Q: The target is a cyclase family protein from Eubacteriales, possibly one domain of it: MEIIDISQELLSGSVFEGDTAPRLTAIKTVERDGFAVSDLTVCMHNGTHVDAPSHTFSGGKDVCAAELSVFLGECVVCTAENAEKNFCRRMLFKGAPPDAALAQKLADMGIELAGTQQQSFDGKDTLAVHGIFARAGVYLLENLVLKNVDEGKYFLCALPLKAEGAEASPVRAVLVKI
The starting binder is a 72-residue minibinder: GRRLSADDRELLRLVRVAARQIGSPAEARRFRRRLRERYRQAREFLRAGEATAADRRVIRVYPVAMGELLRQ

In silico complex, binder last:
């Protein structure tokens, strides 16, 4: 079984402009206290993470409302230009993410999860792609590490933290070759 | 059956493309459930006066597409 880690390291990972950077704080140490305990402070959108529809759509589902199979199962890694011919319920895009027109097509085809290598599916001054996907109940993965991943079919695992009400969650995203 | 516009025929074609990826009865049931969920959501947008052209196409086309999938 070959497992490919497609996640950024959290503490050194991408931080979107204006978001809080992650911090790991030692509260207890083996040396002082006989065991280690740390606090993690994280923005839910730090590093490799999943966005729920509620991130951009009032009344949208949160990370807990999804069936777990949204984040766990067969996926396709491809470019946006090849998306229609390689359609899968879970699609991870190398290069540029889908534009608004393609996002609408994928939503209409019943995509459940879309992923990008970029910090966002949208450019700086728009949320058009987010809005299309969120309106259709689609979950989004951002900051994926796909540079050395070949296009093809894989088994994805990218489960969010079970945090009710959360509009996003950091994830440890992996692909299993099948 | 219903008469479909060119835009409606394109949506039906796209749903058929998606359906070709189905490899088991369980996947078929999940796909139909996903379509029903989208249909209901589009209907809610319509009732609220918030439907887009895409939502209206979903309302017109998904019943036809789901009917085809059940006959398979």
């Amino acid at each position: 079984m070959e497992i490919i880690d497609i996640s950024q390291e959290l503490l050194s990972g991408s931080v979107f402009e204006g978001d809080t950077a992650p911090r790991l704080t030692a509260i207890k140490t083996v040396e002082r206290d006989g065991f280690a305990v740390s606090d993690l402070t994280v923005c839910m959108h730090n590093g490799t993470h999943v966005d729920a529809p509620s991130h951009t759509f009032s009344g949208g589902k949160d990370v807990c409302a999804a069936e777990l199979s949204v984040f766990l199962g067969e996926c396709v890694v491809c470019t946006a230009e090849n998306a229609e011919k390689n359609f899968c319920r879970r699609m991870l895009f190398k290069g540029a993410p889908p534009d608004a027109a393609l996002a609408q097509k994928l939503a209409d085809m019943g995509i459940e999860l879309a992923g990008t290598q970029q910090q966002s599916f949208d450019g700086k001054d728009t949320l058009a792609v987010h809005g299309i996907f969120a309106r259709a109940g689609v979950y989004l993965l951002e900051n994926l590490v796909l540079k050395n991943v070949d296009e093809g079919k894989y088994f994805l695992c990218a489960l969010p933290l079970k945090a009710e009400g959360a509009e996003a969650s950091p994830v440890r995203a992996v692909l299993v070759k099948i | 059956g219903r008469r479909l516009s060119a835009d409606d025929r394109e949506l039906l074609r796209l749903v058929r493309v998606a359906a070709r990826q189905i490899g088991s009865p369980a996947e078929a049931r999940r796909f139909r459930r996903r379509l029903r969920e989208r249909y209901r959501q589009a209907r809610e947008f319509l009732r609220a006066g918030e439907a887009t052209a895409a939502d209206r196409r979903v309302i017109r086309v998904y019943p036809v597409a789901m009917g085809e999938l059940l006959r398979q």
What does the site look like?

A: It is a patchwork of charge with a few greasy spots. The target offers acidic residues (E67, E74, E84, D108, E112), basic ones (K61, K85, R89, R90, K105, R135) and hydrophobic F57, F87 and M109. The binder lays three helices on it. In helix 1, L11, L14, V17 and A18 supply mostly nonpolar contacts; in helix 2, R30, R33, R34 and R38 face acidic residues and exposed backbone, and F45 sits on F57 and R135; in helix 3, A54, D55 and Y62 meet Q104, R135 and D108. Every structure and effect discussed here is calculated from models, not measured in an experiment.

Q: Take A to T at position 54 with Y to N at position 62, both in helix 3. What happens?

A: The predicted effect is strongly negative, so the parent sequence stays as it is. In the parent, the small A54 rests against the target's Q104, and the Y62 side chain hydrogen-bonds to the backbone of D108. The variant has no reliable predicted placement on the target. N62 is still polar but much shorter than tyrosine, so it may not reach the same partner; the pair cannot be separated.

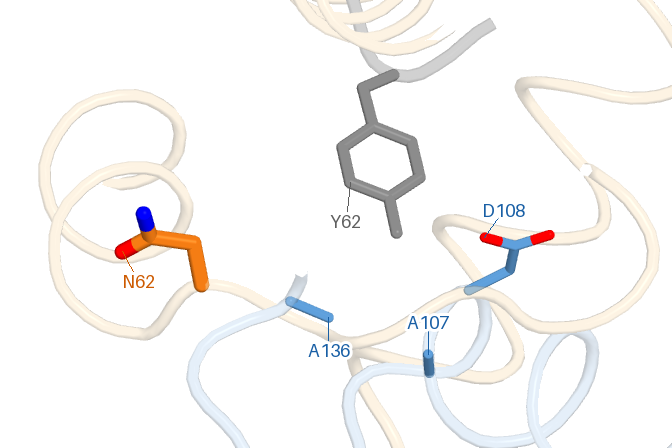
Y62N laid onto the parent's pose near target residues A107, D108 and A136, with the old side chain gray, the new one orange and the target blue. These views use one predicted model apiece and draw its polar contacts as dashes; the discussion ignores those that don't recur across predictions.

Q: Next, L to D at 11, R to K at 30, F to Y at 31 and V to A at 58?

A: This variant scores about level with the parent sequence, which is kept. D11 now sits near the target's D108, a like-charge pairing, and K30 loses R30's salt bridges to E67 and E112 while still resting on R89. Y31 gains a hydrogen bond to the backbone of M109. A58 gives up only a marginal contact. Elsewhere, binder R57 pairs with D108 and E27 with R89 and R90, while R38 loses its salt bridge to D108 and V17 its contact with M109. Gains and losses probably offset each other.

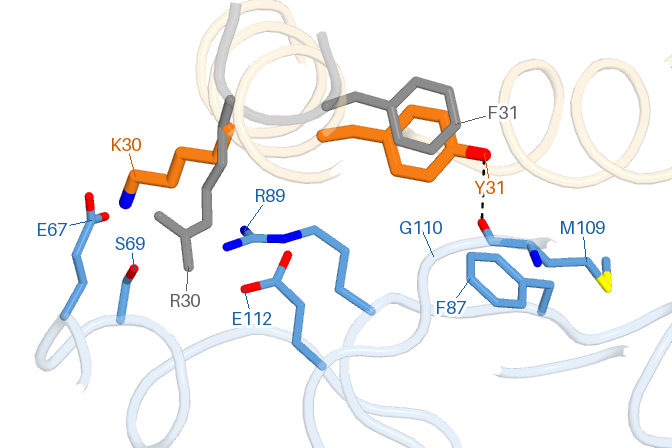
R30K and F31Y beside target residues E67, S69, F87, R89, M109, G110 and E112.

Q: And R to H at 13, Q to E at 21, R to K at 38 and A to R at 54?

A: It is a much poorer predicted binder, and the parent sequence is unchanged. The parent has R13 paired with the target's E84, Q21 against F87, R38 paired with D108 and lying on A136, and A54 against Q104. None of these contacts can be relied on in the variant, whose predicted pose is uncertain. One plausible strain is R54, a long charged side chain where a very small one fits, but four mutations arrive together.

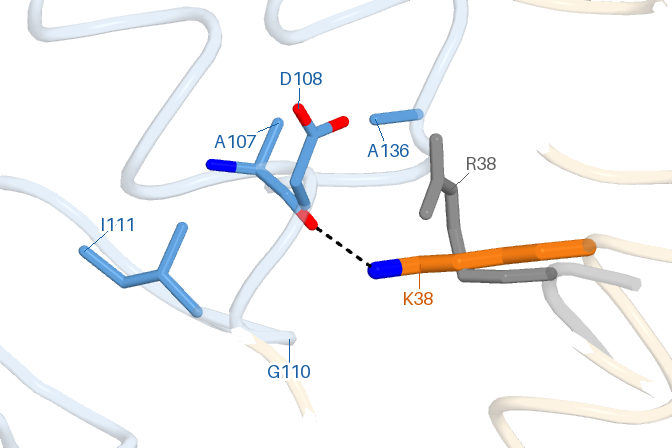
R38K beside target residues A107, D108, G110, I111 and A136.

Q: What about two helix 2 mutations, R to K at 34 and R to A at 38?

A: The variant scores far below the parent sequence and is not carried forward. Here the predicted pose holds, so the contacts can be compared. K34 still lies on G110 and E112 but no longer hydrogen-bonds to the backbone of I111 and A136. A38 has no lasting contact, where R38 had a salt bridge to D108 and packing on A136. E27 gains a salt bridge to R89. The likely cost is the lost polar contacts, though the shares of the two positions remain unknown.

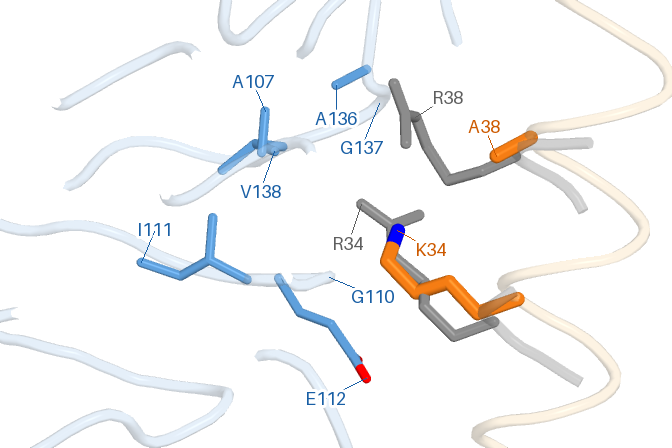
R34K and R38A beside target residues A107, G110, I111, E112, A136, G137 and V138.

Q: Now E to A at 37, R to A at 38, F to L at 45 and Y to L at 62?

A: The predicted effect is again strongly negative, and the parent sequence remains. Before the change, E37 pairs with the target's K61, R38 with D108, F45 lies on F57 and R135, and Y62 hydrogen-bonds to the backbone of D108. Afterwards the model cannot place the binder with confidence. Alanine and leucine side chains can form neither salt bridges nor hydrogen bonds, which may explain part of the loss, but no single mutation can be blamed.

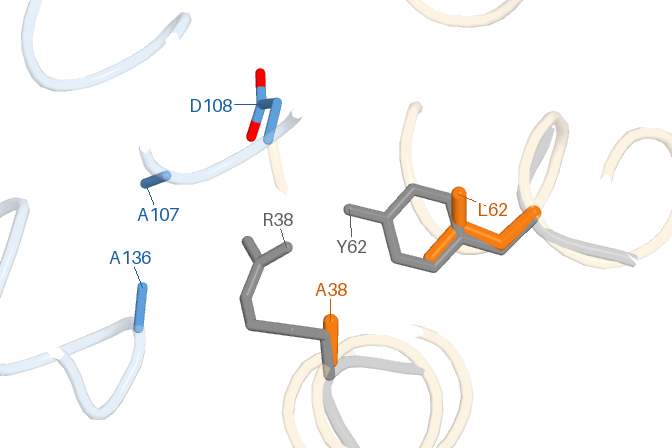
R38A and Y62L laid onto the parent's pose near target residues A107, D108 and A136.

Q: How about F to E at 31, R to Y at 38, F to S at 45 and D to V at 55?

A: A much poorer predicted binder, so nothing carries over. F31 only grazes M109 in the parent, but the other three positions do more: R38 pairs with D108, F45 covers F57 and R135, and D55 forms a salt bridge with R135. The variant's predicted pose is too unsure to show what replaces them. V55 has no charge to offer R135, a probable but not isolated part of the problem.

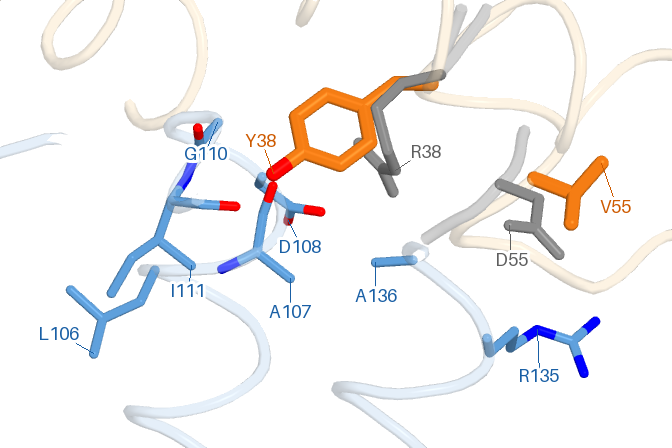
R38Y and D55V laid onto the parent's pose near target residues L106, A107, D108, G110, I111, R135 and A136.

Q: And L to V at 14, Q to F at 21, Q to H at 41 and A to L at 51?

A: This one scores far below the parent sequence, which stands. L14 lies across E84, K105 and M109 of the target, and Q21 against F87; Q41 and A51 make only light contact around R135. The variant has no dependable predicted pose. V14 is smaller than leucine and may cover less of that surface, but the other three mutations could matter as much.

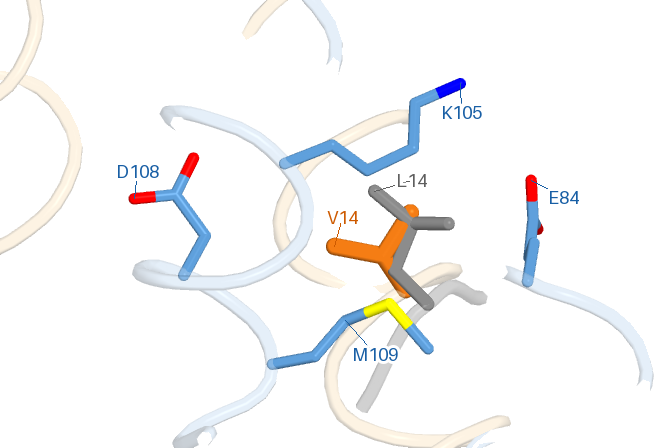
L14V beside target residues E84, K105, D108 and M109.

Q: Then R to E at 30 with Q to A at 41?

A: The predicted effect is strongly negative, and the parent sequence is kept. R30 pairs with E67 and E112, though it also sits near the like-charged R89. E30 reverses this: it pairs with R89 but now lies close to the acidic E112. A41 loses the light contact Q41 had, and R34 no longer lies on G110. A negative charge beside E112 is probably unfavorable, though Q41A may contribute.

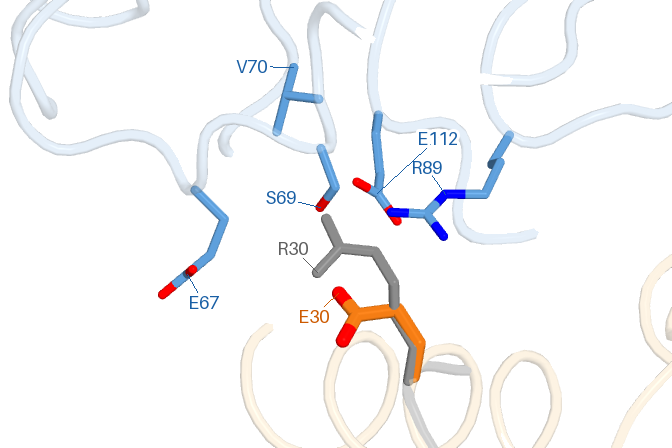
R30E beside target residues E67, S69, V70, R89 and E112.

Q: Same position, different residue: R to G at 30, with F to Y at 45?

A: This is a better predicted binder, and both mutations enter the parent sequence. G30 merely brushes R89 and E112, so the salt bridges to E67 and E112 are gone. Y45 keeps F45's contact with F57 and R135 and adds a hydrogen bond to the backbone of R135. Q21 also reaches K85 and the backbone of N86, and I22 reaches F87, while V17 loses M109 and R38 its salt bridge to D108. The extra hydroxyl of Y45 is a plausible source of the gain, but the contacts don't show how much G30 contributes.

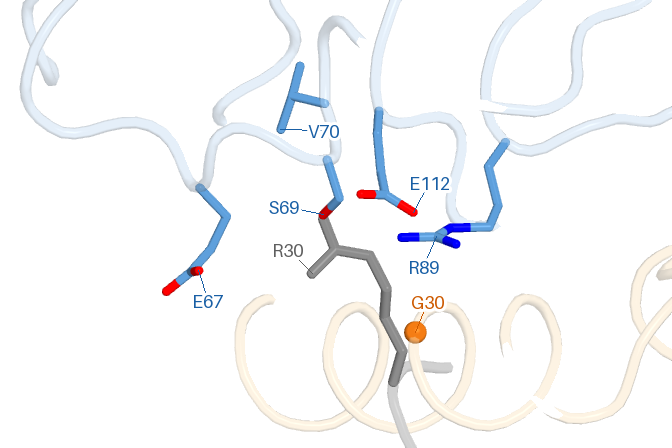
R30G beside target residues E67, S69, V70, R89 and E112.

Q: On this parent, with G30 and Y45, try A to M at 18, T to Q at 52, A to Y at 54 and D to Q at 55.

A: The variant scores far below the parent sequence, so G30 and Y45 remain the only changes carried. A18 sits against F87 and M109, T52 against R135, A54 against Q104, and D55 pairs with R135. With the mutations, no predicted placement is convincing. Both alanines give way to much larger side chains, which may crowd the interface, and Q55 lacks the charge to pair with R135; the effects cannot be divided.

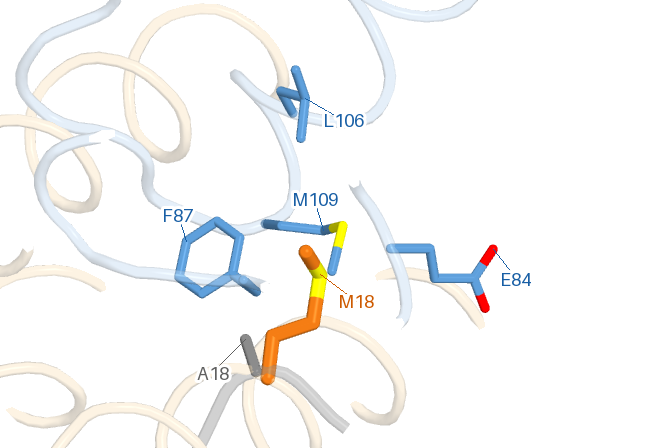
A18M laid onto the parent's pose near target residues E84, F87, L106 and M109.

Q: What do L to R at 14 and F to W at 31 do?

A: They make a much poorer predicted binder, and the parent sequence is unchanged. L14 still covers E84, K105 and M109, and in this parent F31 lies on F87, R89 and G110. The variant's predicted pose is not reliable. R14 would put a positive charge near K105, a possible reason, although E84 is also close by and W31 changes at the same time.

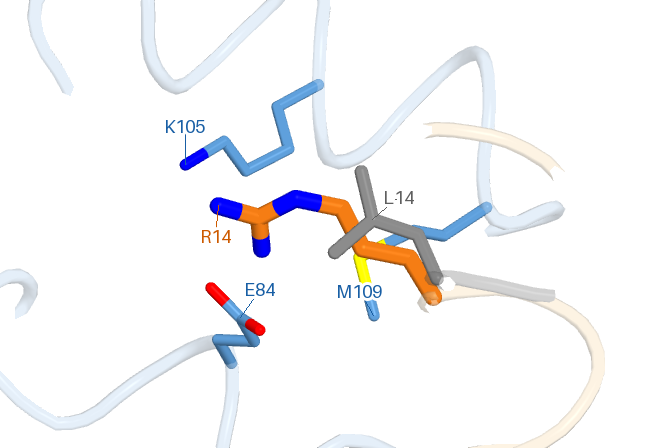
L14R laid onto the parent's pose near target residues E84, K105 and M109.

Q: And G to L at 23, R to Q at 34, A to Q at 54 and Y to W at 62?

A: The predicted effect is strongly negative; the parent sequence stays. G23, in a loop, has no steady contact with the target. R34 lies on G110 and E112 and hydrogen-bonds to the backbone of I111 and A136, A54 touches Q104, and Y62 bonds to the backbone of D108. The model finds no trustworthy pose for the variant. Q34 loses the positive charge near E112, one possible factor among four.

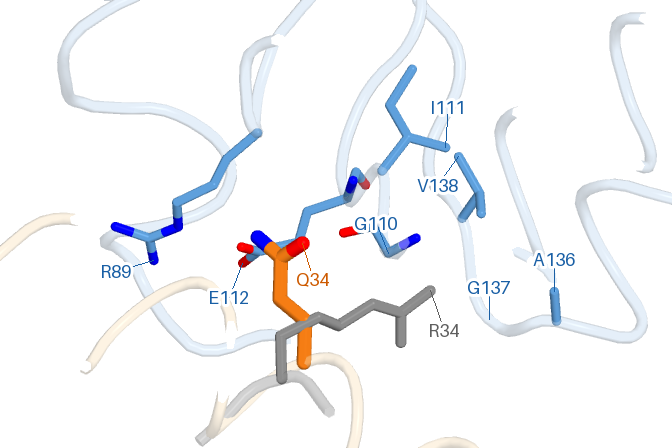
R34Q laid onto the parent's pose near target residues R89, G110, I111, E112, A136, G137 and V138.

Q: A to F at 18 with E to K at 27?

A: The variant scores far below the parent sequence and is set aside. A18 lies against F87 and M109. E27 pairs with R89 and R90, despite being near the like-charged E74. The predicted pose becomes uncertain. K27 would probably repel the two arginines, while F18 is far bulkier than alanine; either could be responsible.

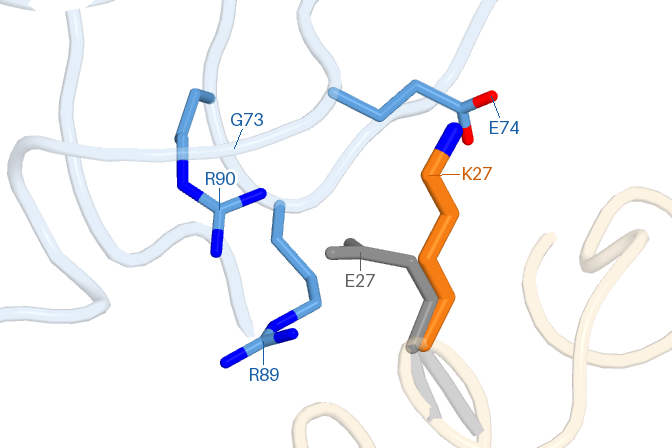
E27K laid onto the parent's pose near target residues G73, E74, R89 and R90.

Q: Now Q to N at 21, F to W at 31, R to H at 34 and D to E at 55?

A: The predicted effect is positive, and all four mutations join G30 and Y45 in the parent sequence. N21 keeps only the contact with F87, losing Q21's hydrogen bonds to the backbone of E84, N86 and F87. W31 lies on R89 and G110 and gains a hydrogen bond to the backbone of M109. H34 stays on G110 and E112 and still bonds to the backbone of I111, but not A136. E55 keeps the salt bridge to R135 and also packs on it. Elsewhere R33 pairs with E67, V17 meets M109 and R38 bonds to the backbone of A107, while Q41 loses its contacts with R135 and A136. The new contacts at 31 and 55 may outweigh the losses, but the credit is shared.

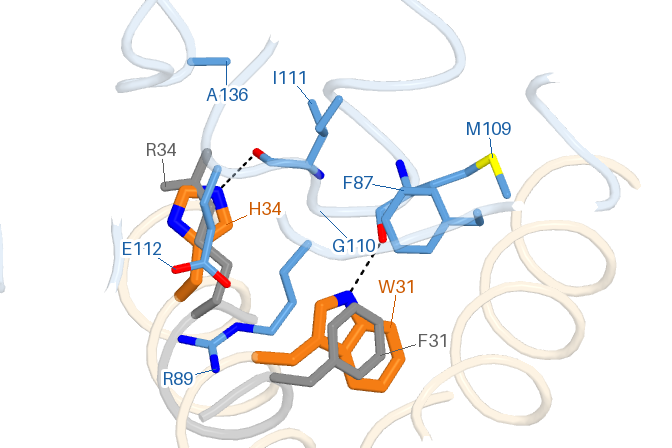
R34H and F31W beside target residues F87, R89, M109, G110, I111, E112 and A136.

Q: With those in place, L to H at 11 and R to V at 38?

A: This is a much poorer predicted binder, so the parent sequence holds. L11 lies against D108. R38 pairs with D108, hydrogen-bonds to the backbone of A107 and packs on A136. The variant has no confident predicted placement. V38 can make neither the salt bridge nor the hydrogen bond, a likely contributor, though L11H is not ruled out.

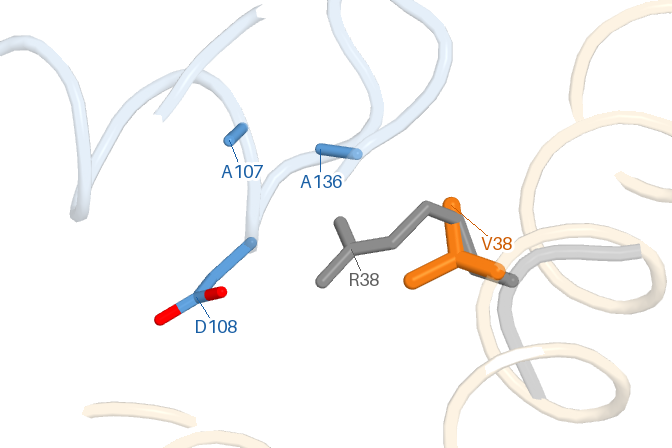
R38V laid onto the parent's pose near target residues A107, D108 and A136.

Q: Which sequence is best overall, and what does it carry?

A: The best is the parent sequence as it now stands, with N21, G30, W31, H34, Y45 and E55. It is predicted to bind far better than the starting design, though whether it really binds is unknown.
The best sequence: GRRLSADDRELLRLVRVAARNIGSPAEARGWRRHLRERYRQAREYLRAGEATAAERRVIRVYPVAMGELLRQ

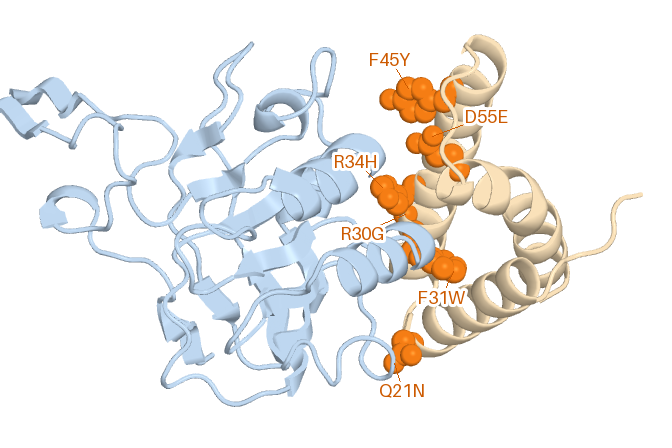
The whole complex, with the target pale blue, the binder pale orange and the side chains that differ from the start shown as orange spheres.

Q: So what does this target want from a binder?

A: The predictions favor a nonpolar helix 1 face against F87 and M109, with leucine at 14 and small alanine at 18; V and R at 14, and M and F at 18, appear only in variants that score far lower. Position 11 looks more forgiving, since D is tolerated in one mixture.

In helix 2, they favor a negative charge at 27 facing R89 and R90, and aromatic side chains at 31 and 45. Position 30 needs no salt bridge: K is neutral and G part of a gain, but E, near E112, comes with a large loss. At 34, H is accepted within a successful set, while K and Q appear in failures. Arginine at 38 seems worth keeping, as K, A, Y and V all come with large losses, even though its salt bridge to D108 is absent in some variants that hold up.

In helix 3, alanine at 54 and tyrosine at 62 look best left alone, and 55 favors an acid to pair with R135: E does well, while V and Q do not. Things to avoid are bulk at 18 and 54, and charges that match the target's own at 27 and 30. Most of these mutations were tested in company, so each lesson is a lean, not a proof.